# Mutating a nanobody against a HEAT repeat protein

The target is a HEAT repeat domain-containing protein from Sordariales.

Target sequence: MALLRDEDSNVRTAALKVLQAQSSLSDERLTAVMALLRDEHWLVRTDASKVLQAQSSLSDERLTAVMALLRDEDSNVRTAALKVLQAQSSLSDERLTAVMALLTDEDSSTLKSQTTWQRFY

Starting nanobody, numbered sequentially along the chain: QVQLQESGGGLVQPGGSLRLSCAASGRTFGISVMGWFRQAPGKGREFVASIGPRSGSTDYTDSVKGRFTISRDNAKNTMYLQMNNLKPEDTATYYCARLDRIPGASGYTLTIHWGQGTQVTVSS

Co-folded model of the target and the binder:
Amino acid sequence: MALLRDEDSNVRTAALKVLQAQSSLSDERLTAVMALLRDEHWLVRTDASKVLQAQSSLSDERLTAVMALLRDEDSNVRTAALKVLQAQSSLSDERLTAVMALLTDEDSSTLKSQTTWQRFY
Amino acid sequence: QVQLQESGGGLVQPGGSLRLSCAASGRTFGISVMGWFRQAPGKGREFVASIGPRSGSTDYTDSVKGRFTISRDNAKNTMYLQMNNLKPEDTATYYCARLDRIPGASGYTLTIHWGQGTQVTVSS
Repeated sequence: MALLRDEDSNVRTAALKVLQAQSSLSDERLTAVMALLRDEHWLVRTDASKVLQAQSSLSDERLTAVMALLRDEDSNVRTAALKVLQAQSSLSDERLTAVMALLTDEDSSTLKSQTTWQRFY
Repeated sequence: QVQLQESGGGLVQPGGSLRLSCAASGRTFGISVMGWFRQAPGKGREFVASIGPRSGSTDYTDSVKGRFTISRDNAKNTMYLQMNNLKPEDTATYYCARLDRIPGASGYTLTIHWGQGTQVTVSS
């Protein structure tokens, strides 16, 4: 916990990398990680997003914060956020509709462009 | 396979109207997010409008709100964009897009499919 608030961004990213291997985090740790989504440093925002990629069921408020990262200035942050959304066990129709609205031209290249048959629903 | 065919583009004077159509093939059209993007010469492709699956939730970029209306007819596997009060800045190639959720080895993947584009030119 204290390392996530360290003044040194390298310490914050190192702490986040430890958390990235955990599929279940306490609500307190999730709240701390969510705060780092607005960090000044893009690498901290990216690594915080990667912690969330292991979480399959984020609350509506937390999903809203992740959606905002689809407009981040840094393409690594945007890619990490998109992977968080792909890790969710379910997304509402409204959120899926909003994902399309938030994609940039660069982000559409991180999604697979397919003409192949959709066989698994 | 998913195939998307746009139609309805053309040349129109400022203040005019056009209706774009996107005919989609493939199963489960009604559970996909459909949308329109546009690309003006020398610019990146930008979002115009989207319409959600079953619920029909819509979203629009600010510059087209009140002028453009997206709709879908799931019985015909077709999406539409009604464009009213067209302006020269609306000139672009318009692309139909379909967003799907595809199961993968470790979960699922969001996949986007593109049409070939239809030209809309707004000029006096």

Every structure and binding outcome here is computed, and none has been measured.

## S55I, T109L and L110I

Is the S55I/T109L/L110I nanobody worse at binding the target than the starting design?

Prediction: Yes, it is worse, and the start remains the running best.

In the binder's CDR3 loop, L110 rests against target Q86 and hydrogen-bonds to it through the backbone, while S55 and T109 only graze the target. Isoleucine branches close to the backbone and may disturb that arrangement, but the mutant cannot be placed reliably enough to tell.

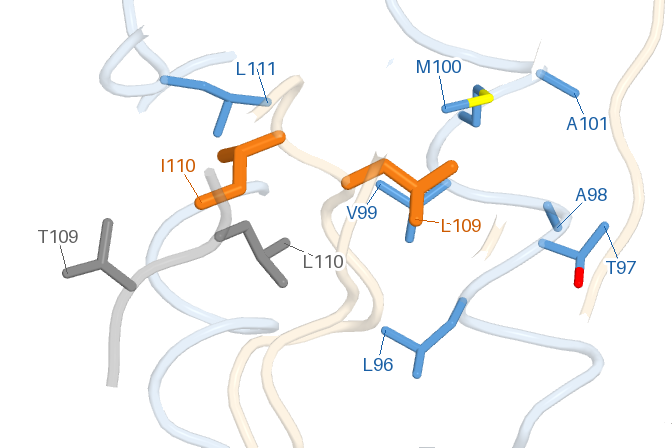
L110I and T109L laid onto the earlier pose near target L96, M100 and L111, with old side chains gray, new ones orange and target residues blue. Each close-up shows one of several predicted models, with close polar atoms joined by dashes; the text follows the consensus of the predictions, so the two can differ.

## S55E, D59N and L99F

How does the S55E/D59N/L99F mutant fare against the running best?

Prediction: It fares far worse.

Binder L99 sits on target V99 and M100, a hydrophobic stretch of helix, D59 meets target A101, and S55 lies near target D93. Phenylalanine could crowd the helix, and glutamate could repel the aspartate. Without a dependable model of the mutant complex, both remain guesses.

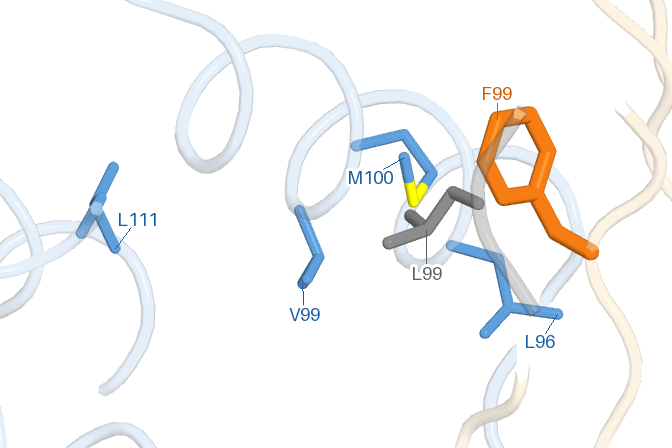
L99F beside target L96, V99, M100 and L111.

## G35K, S57I and R101L

What do G35K, S57I and R101L do to binding strength?

Prediction: Computed binding strength decreases.

All three original residues make only glancing contact, binder G35 with target M100. The mutant finds no convincing position on the target. A long, charged lysine beside that methionine is a plausible cause, though the other mutations may contribute.

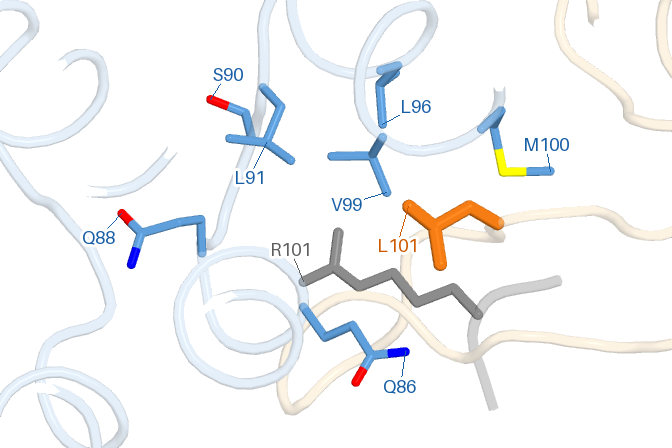
R101L with target S90, L91 and L96.

## T111E

Is the T111E mutant worse at binding than the running best?

Prediction: No, it is about equivalent, and the mutation is not kept.

Binder T111 skims target K112 and Q114. Glutamate lies more closely against K112, and binder L110 picks up target L111. The opposite charges look attractive, but no salt bridge appears, and the added contact brings no clear benefit.

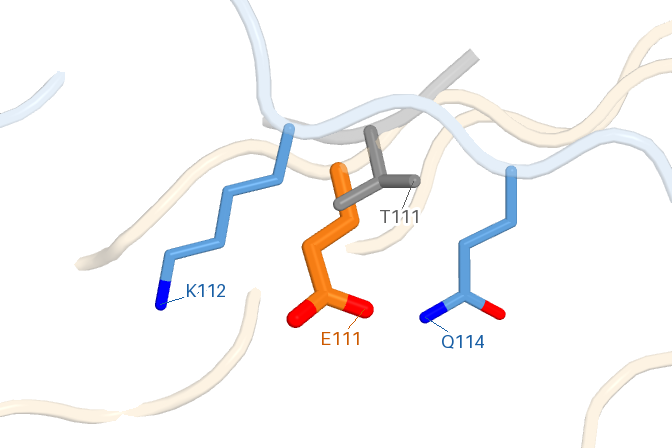
T111E next to target K112 and Q114.

## R98Q, R101K and Y108I

How does the R98Q/R101K/Y108I mutant compare with the running best?

Prediction: It fares better and becomes the running best.

Where binder Y108 only brushes the target, I108 nestles against target Q86 and L91 and pairs its backbone with that of Q86. Binder position 101 also engages: lysine forms a salt bridge with target D93, hydrogen-bonds to the backbone of L91 and lies along L96. Binder position 98 stays marginal, and L99 loses target V99. The new contacts at 101 and 108 probably explain the gain, but their shares cannot be separated.

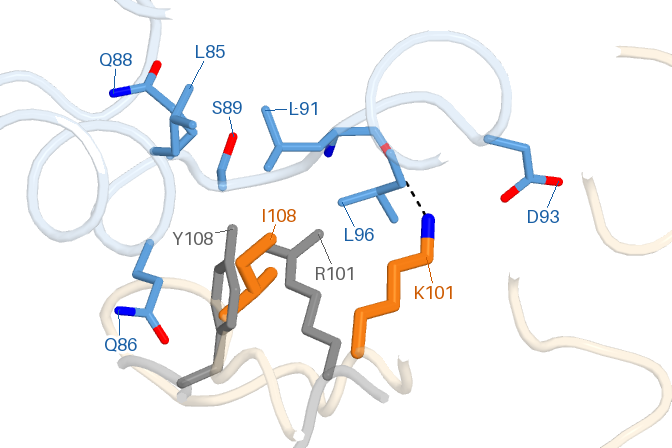
Y108I and R101K among target Q86, L91, D93 and L96.

## T111E with Q98, K101 and I108

What effect does T111E have on binding strength in this background?

Prediction: Modelled binding strength is essentially unaffected, so threonine stays.

Binder T111 now lies against target K112 and S113, while glutamate contacts only K112. Again, placing an acid near this lysine yields no salt bridge, perhaps because water satisfies both charges well enough.

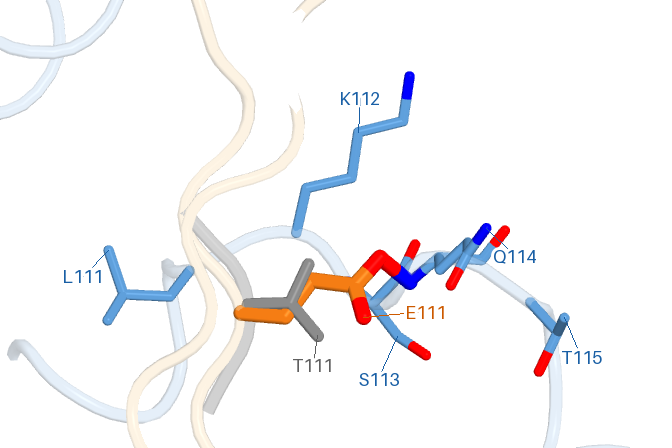
T111E alongside target K112, S113 and Q114.

## T111I

Does the T111I mutant bind worse than the running best?

Prediction: Yes, it is expected to bind worse.

Isoleucine leaves target K112 and S113 for T115, and binder T109 also loses its contact with K112. Since threonine and glutamate perform alike, this position seems to prefer a polar side chain facing the polar target loop.

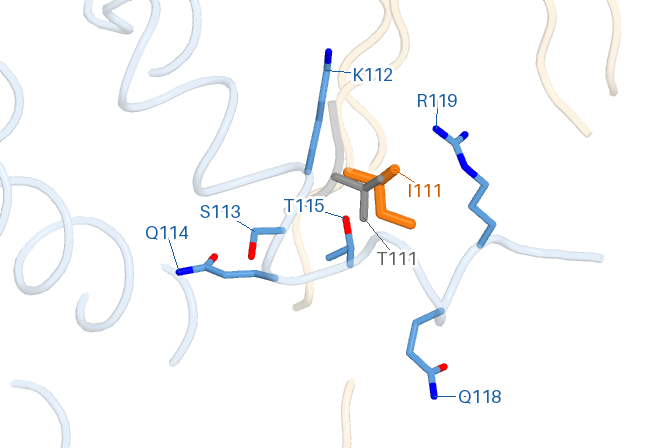
T111I near target K112, S113 and T115.

## V33N, M34Y and L99T

How does the V33N/M34Y/L99T mutant fare against the running best?

Prediction: It fares far worse.

Binder V33 covers target L96, T97 and M100, and L99 also leans on M100, while binder M34 hardly participates. No trustworthy pose emerges for the mutant. Asparagine and threonine would put polar groups against a largely greasy surface, a likely cost, although tyrosine might also disturb the nanobody's fold.

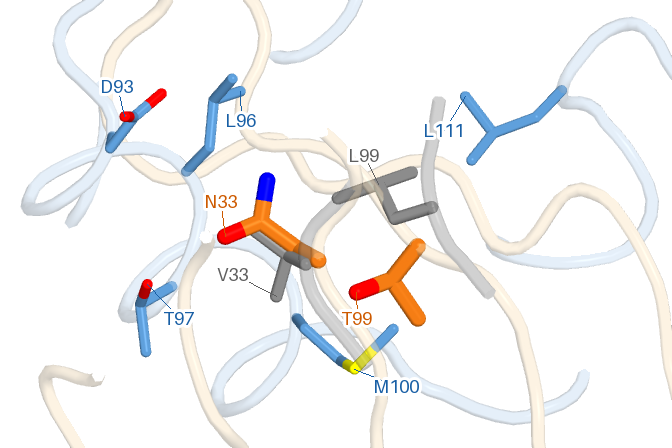
V33N and L99T laid onto the earlier pose, with target L96, T97 and M100.

## G35F, L99I and T109N

What happens to binding strength with G35F, L99I and T109N?

Prediction: Computed binding strength falls sharply.

In the running best, binder G35 and L99 both face target M100, and T109 contacts target K112. A phenyl ring may not fit where glycine stands, and isoleucine reshapes a neighbouring contact. The mutant's placement is too uncertain to confirm either idea.

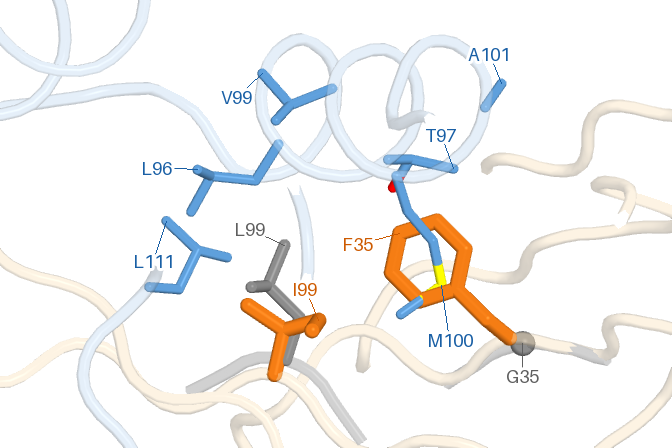
L99I and G35F superimposed on the earlier pose, near target L96, V99 and M100.

## V33I, T109I and L110F

Is the V33I/T109I/L110F mutant worse at binding than the running best?

Prediction: Yes, it is worse.

Binder I33 keeps valine's partners, while I109 lets go of target K112. F110 reaches target L85 but gives up the backbone hydrogen bond to Q86. Hydrogen bonds from binder S50 and K101 to the target backbone also disappear. The added hydrophobic bulk apparently fails to repay these polar losses.

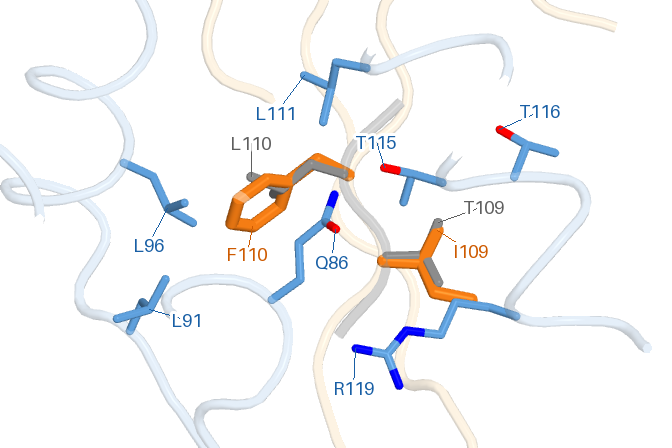
L110F and T109I with target Q86, L96, L111, T116 and R119.

## G52D, G107Y and T109N

How does the G52D/G107Y/T109N mutant compare with the running best?

Prediction: It fares worse.

Binder D52 gains a hydrogen bond to target T97, but brings its negative charge close to target D93. Y107 settles on target A87, while N109 loses target K112. The whole nanobody shifts, and its S50 no longer bonds to the backbone of target T97. Charge repulsion may be part of the cost.

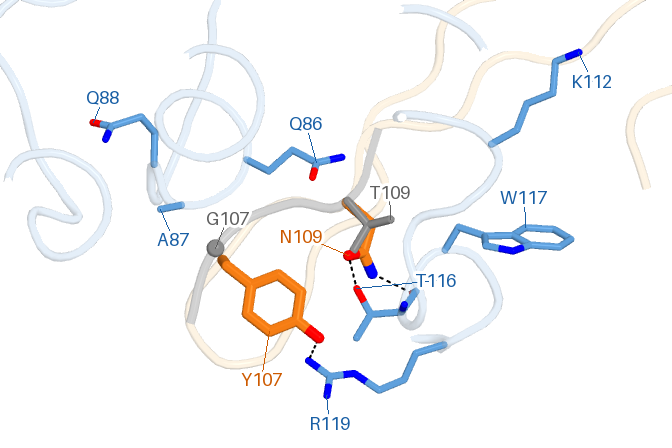
G107Y and T109N around target Q86, A87 and K112.

## G52N, L99I and S106V

What is the impact of G52N, L99I and S106V on binding strength?

Prediction: Modelled binding strength decreases greatly.

Binder N52 meets target D93, I99 touches target L96 as well as M100, and V106 has no lasting partner. Binder S50 loses its hydrogen bond and T109 its contact with target K112. These modest changes do not readily explain so large a drop.

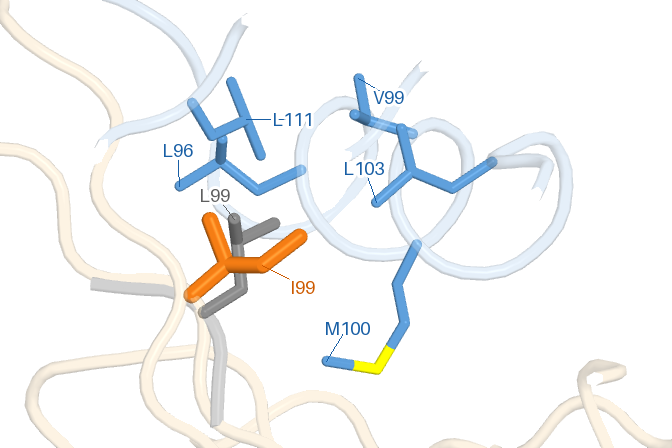
L99I facing target L96, V99 and M100.

## K101R

Is the K101R mutant worse at binding than the running best?

Prediction: No, it is better, and this return to the original arginine is carried forward.

Arginine keeps lysine's contacts with target L91, D93 and L96. Binder L99 spreads onto target L96 and V99, although binder S50 and I112 lose hydrogen bonds and T109 loses target K112. Arginine's broad, flat charged group may suit the aspartate and nearby backbone better. The gain belongs to this mutation, but the contacts alone do not settle why.

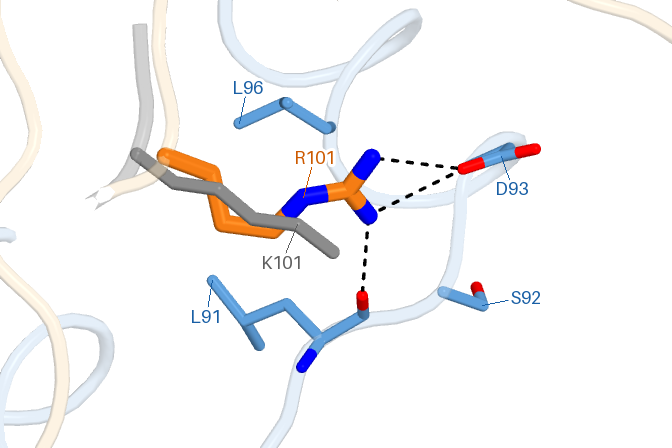
K101R beside target L91, D93 and L96.

## G35M

How does the G35M mutant fare against the running best?

Prediction: It fares far worse.

Binder G35 is only just in contact with target M100, yet methionine here leaves the nanobody without a credible pose. Mutants carrying lysine or phenylalanine at this position also lose, and now the substitution stands alone. Glycine probably serves by leaving room for the target's side chain.

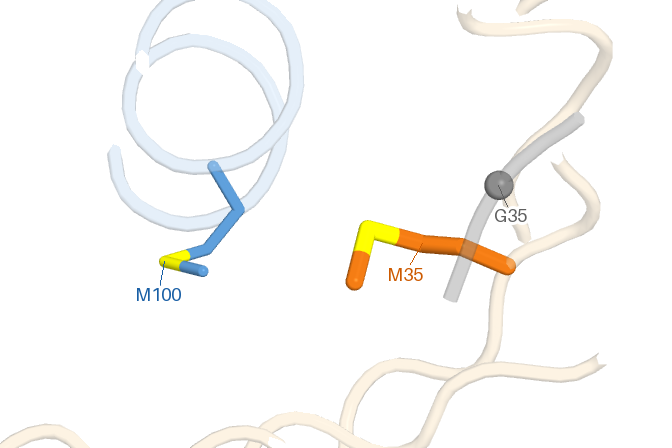
G35M next to target M100.

## S57R, L99M and S106M

What do S57R, L99M and S106M do to binding strength?

Prediction: Expected binding strength is about unchanged, and none is kept.

Unlike serine, binder R57 forms a salt bridge with target E94 and lies across T97 and A98. M99 preserves leucine's contacts with target L96, V99 and M100, and M106 stays peripheral. Flexible methionine appears tolerable at 99, though gains and losses among the mutations could be cancelling.

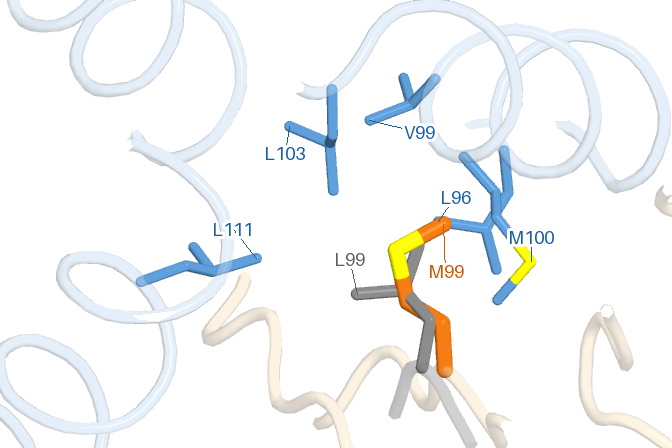
L99M against target L96, V99 and M100.

## G52N, S55R and L110T

Is the G52N/S55R/L110T mutant worse at binding than the running best?

Prediction: Yes, it is much worse.

In the running best, binder S55 hydrogen-bonds to target E94, L110 contacts target Q86 and L111, and G52 sits near target T97. Threonine may be too short and polar to replace leucine, and the larger CDR2 residues may crowd the helix. The mutant gives no reliable complex in which to check.

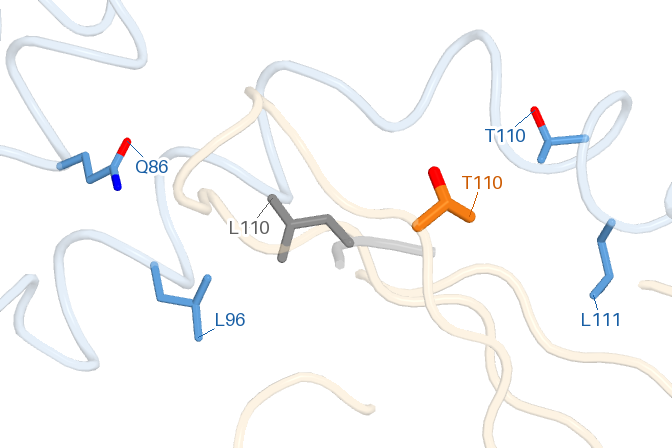
L110T with target Q86, L96 and L111.

## P53S, I108R and I112L

How does the P53S/I108R/I112L mutant compare with the running best?

Prediction: It fares worse.

Binder R108 abandons target Q86 and L91 for S89, losing the backbone pairing with Q86. L112 still contacts target S108 and L111 but loses its backbone bond to L111. The pose shifts, and binder residues 53 to 55 gain hydrogen bonds to target D93 while R54 loses its salt bridge there. Those new bonds seem a poor exchange for the loosened CDR3.

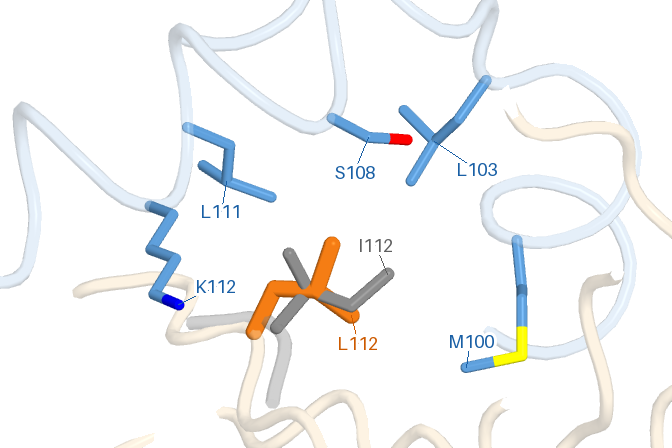
I112L near target S108, L111 and K112.

## S50T, Q98R and G104Q

What is the impact of S50T, Q98R and G104Q on binding strength?

Prediction: Computed binding strength increases, and all three are kept.

Binder T50 rests on target M100 as serine does, the restored R98 only grazes it, and Q104 has no steady partner. Binder A97 newly contacts M100. A snugger fit around that methionine is possible, but the contacts explain little and single out none of the mutations.

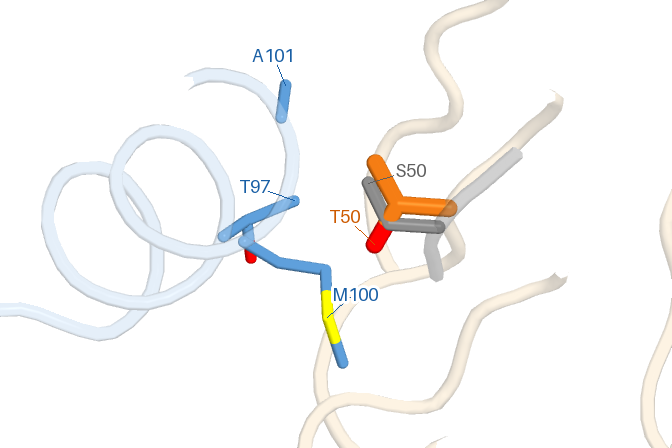
S50T beside target T97, M100 and A101.

## The final design and what the target wants

The last mutant is the best overall. It differs from the start by S50T, G104Q and Y108I, since positions 98 and 101 have returned to arginine. It is predicted to bind far better than the start, with moderate confidence in the modelled interface.

Final sequence: QVQLQESGGGLVQPGGSLRLSCAASGRTFGISVMGWFRQAPGKGREFVATIGPRSGSTDYTDSVKGRFTISRDNAKNTMYLQMNNLKPEDTATYYCARLDRIPQASGITLTIHWGQGTQVTVSS

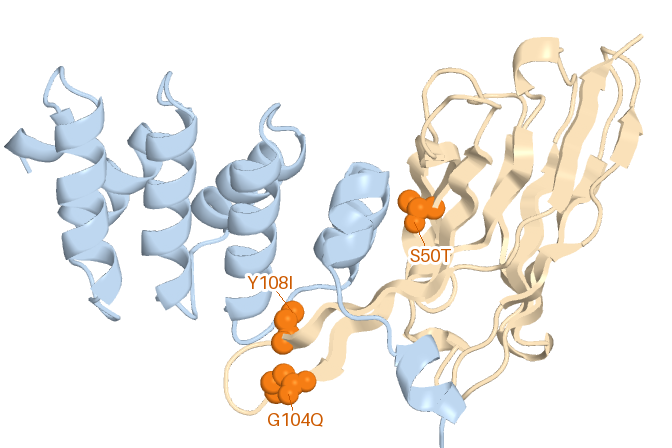
The final complex, with the target pale blue, the binder pale orange and side chains that differ from the start as orange spheres.

The predictions favor a mostly hydrophobic cradle around target M100 and its helical neighbours, built from binder V33, F37, T50, A97 and L99, with G35 apparently leaving space. Leucine suits position 99, and methionine may serve too.

Around that core, they favor positive charges opposite the target's acids: binder R54 and R101 at D93, and R45 at D105. Arginine outperforms lysine at 101. They also favor aliphatic CDR3 residues that combine packing with backbone hydrogen bonds, with I108 and L110 at target Q86 and I112 along target L111 and K112.

The clearest things to avoid are bulk at binder position 35 and isoleucine at 111, each tested alone. Combined mutations also cast suspicion on replacing binder V33, G52, T109 or L110, on arginine at 108, and on aromatic or beta-branched residues at 99. Extra contacts do not by themselves improve predicted binding, especially when the existing backbone bonds are lost.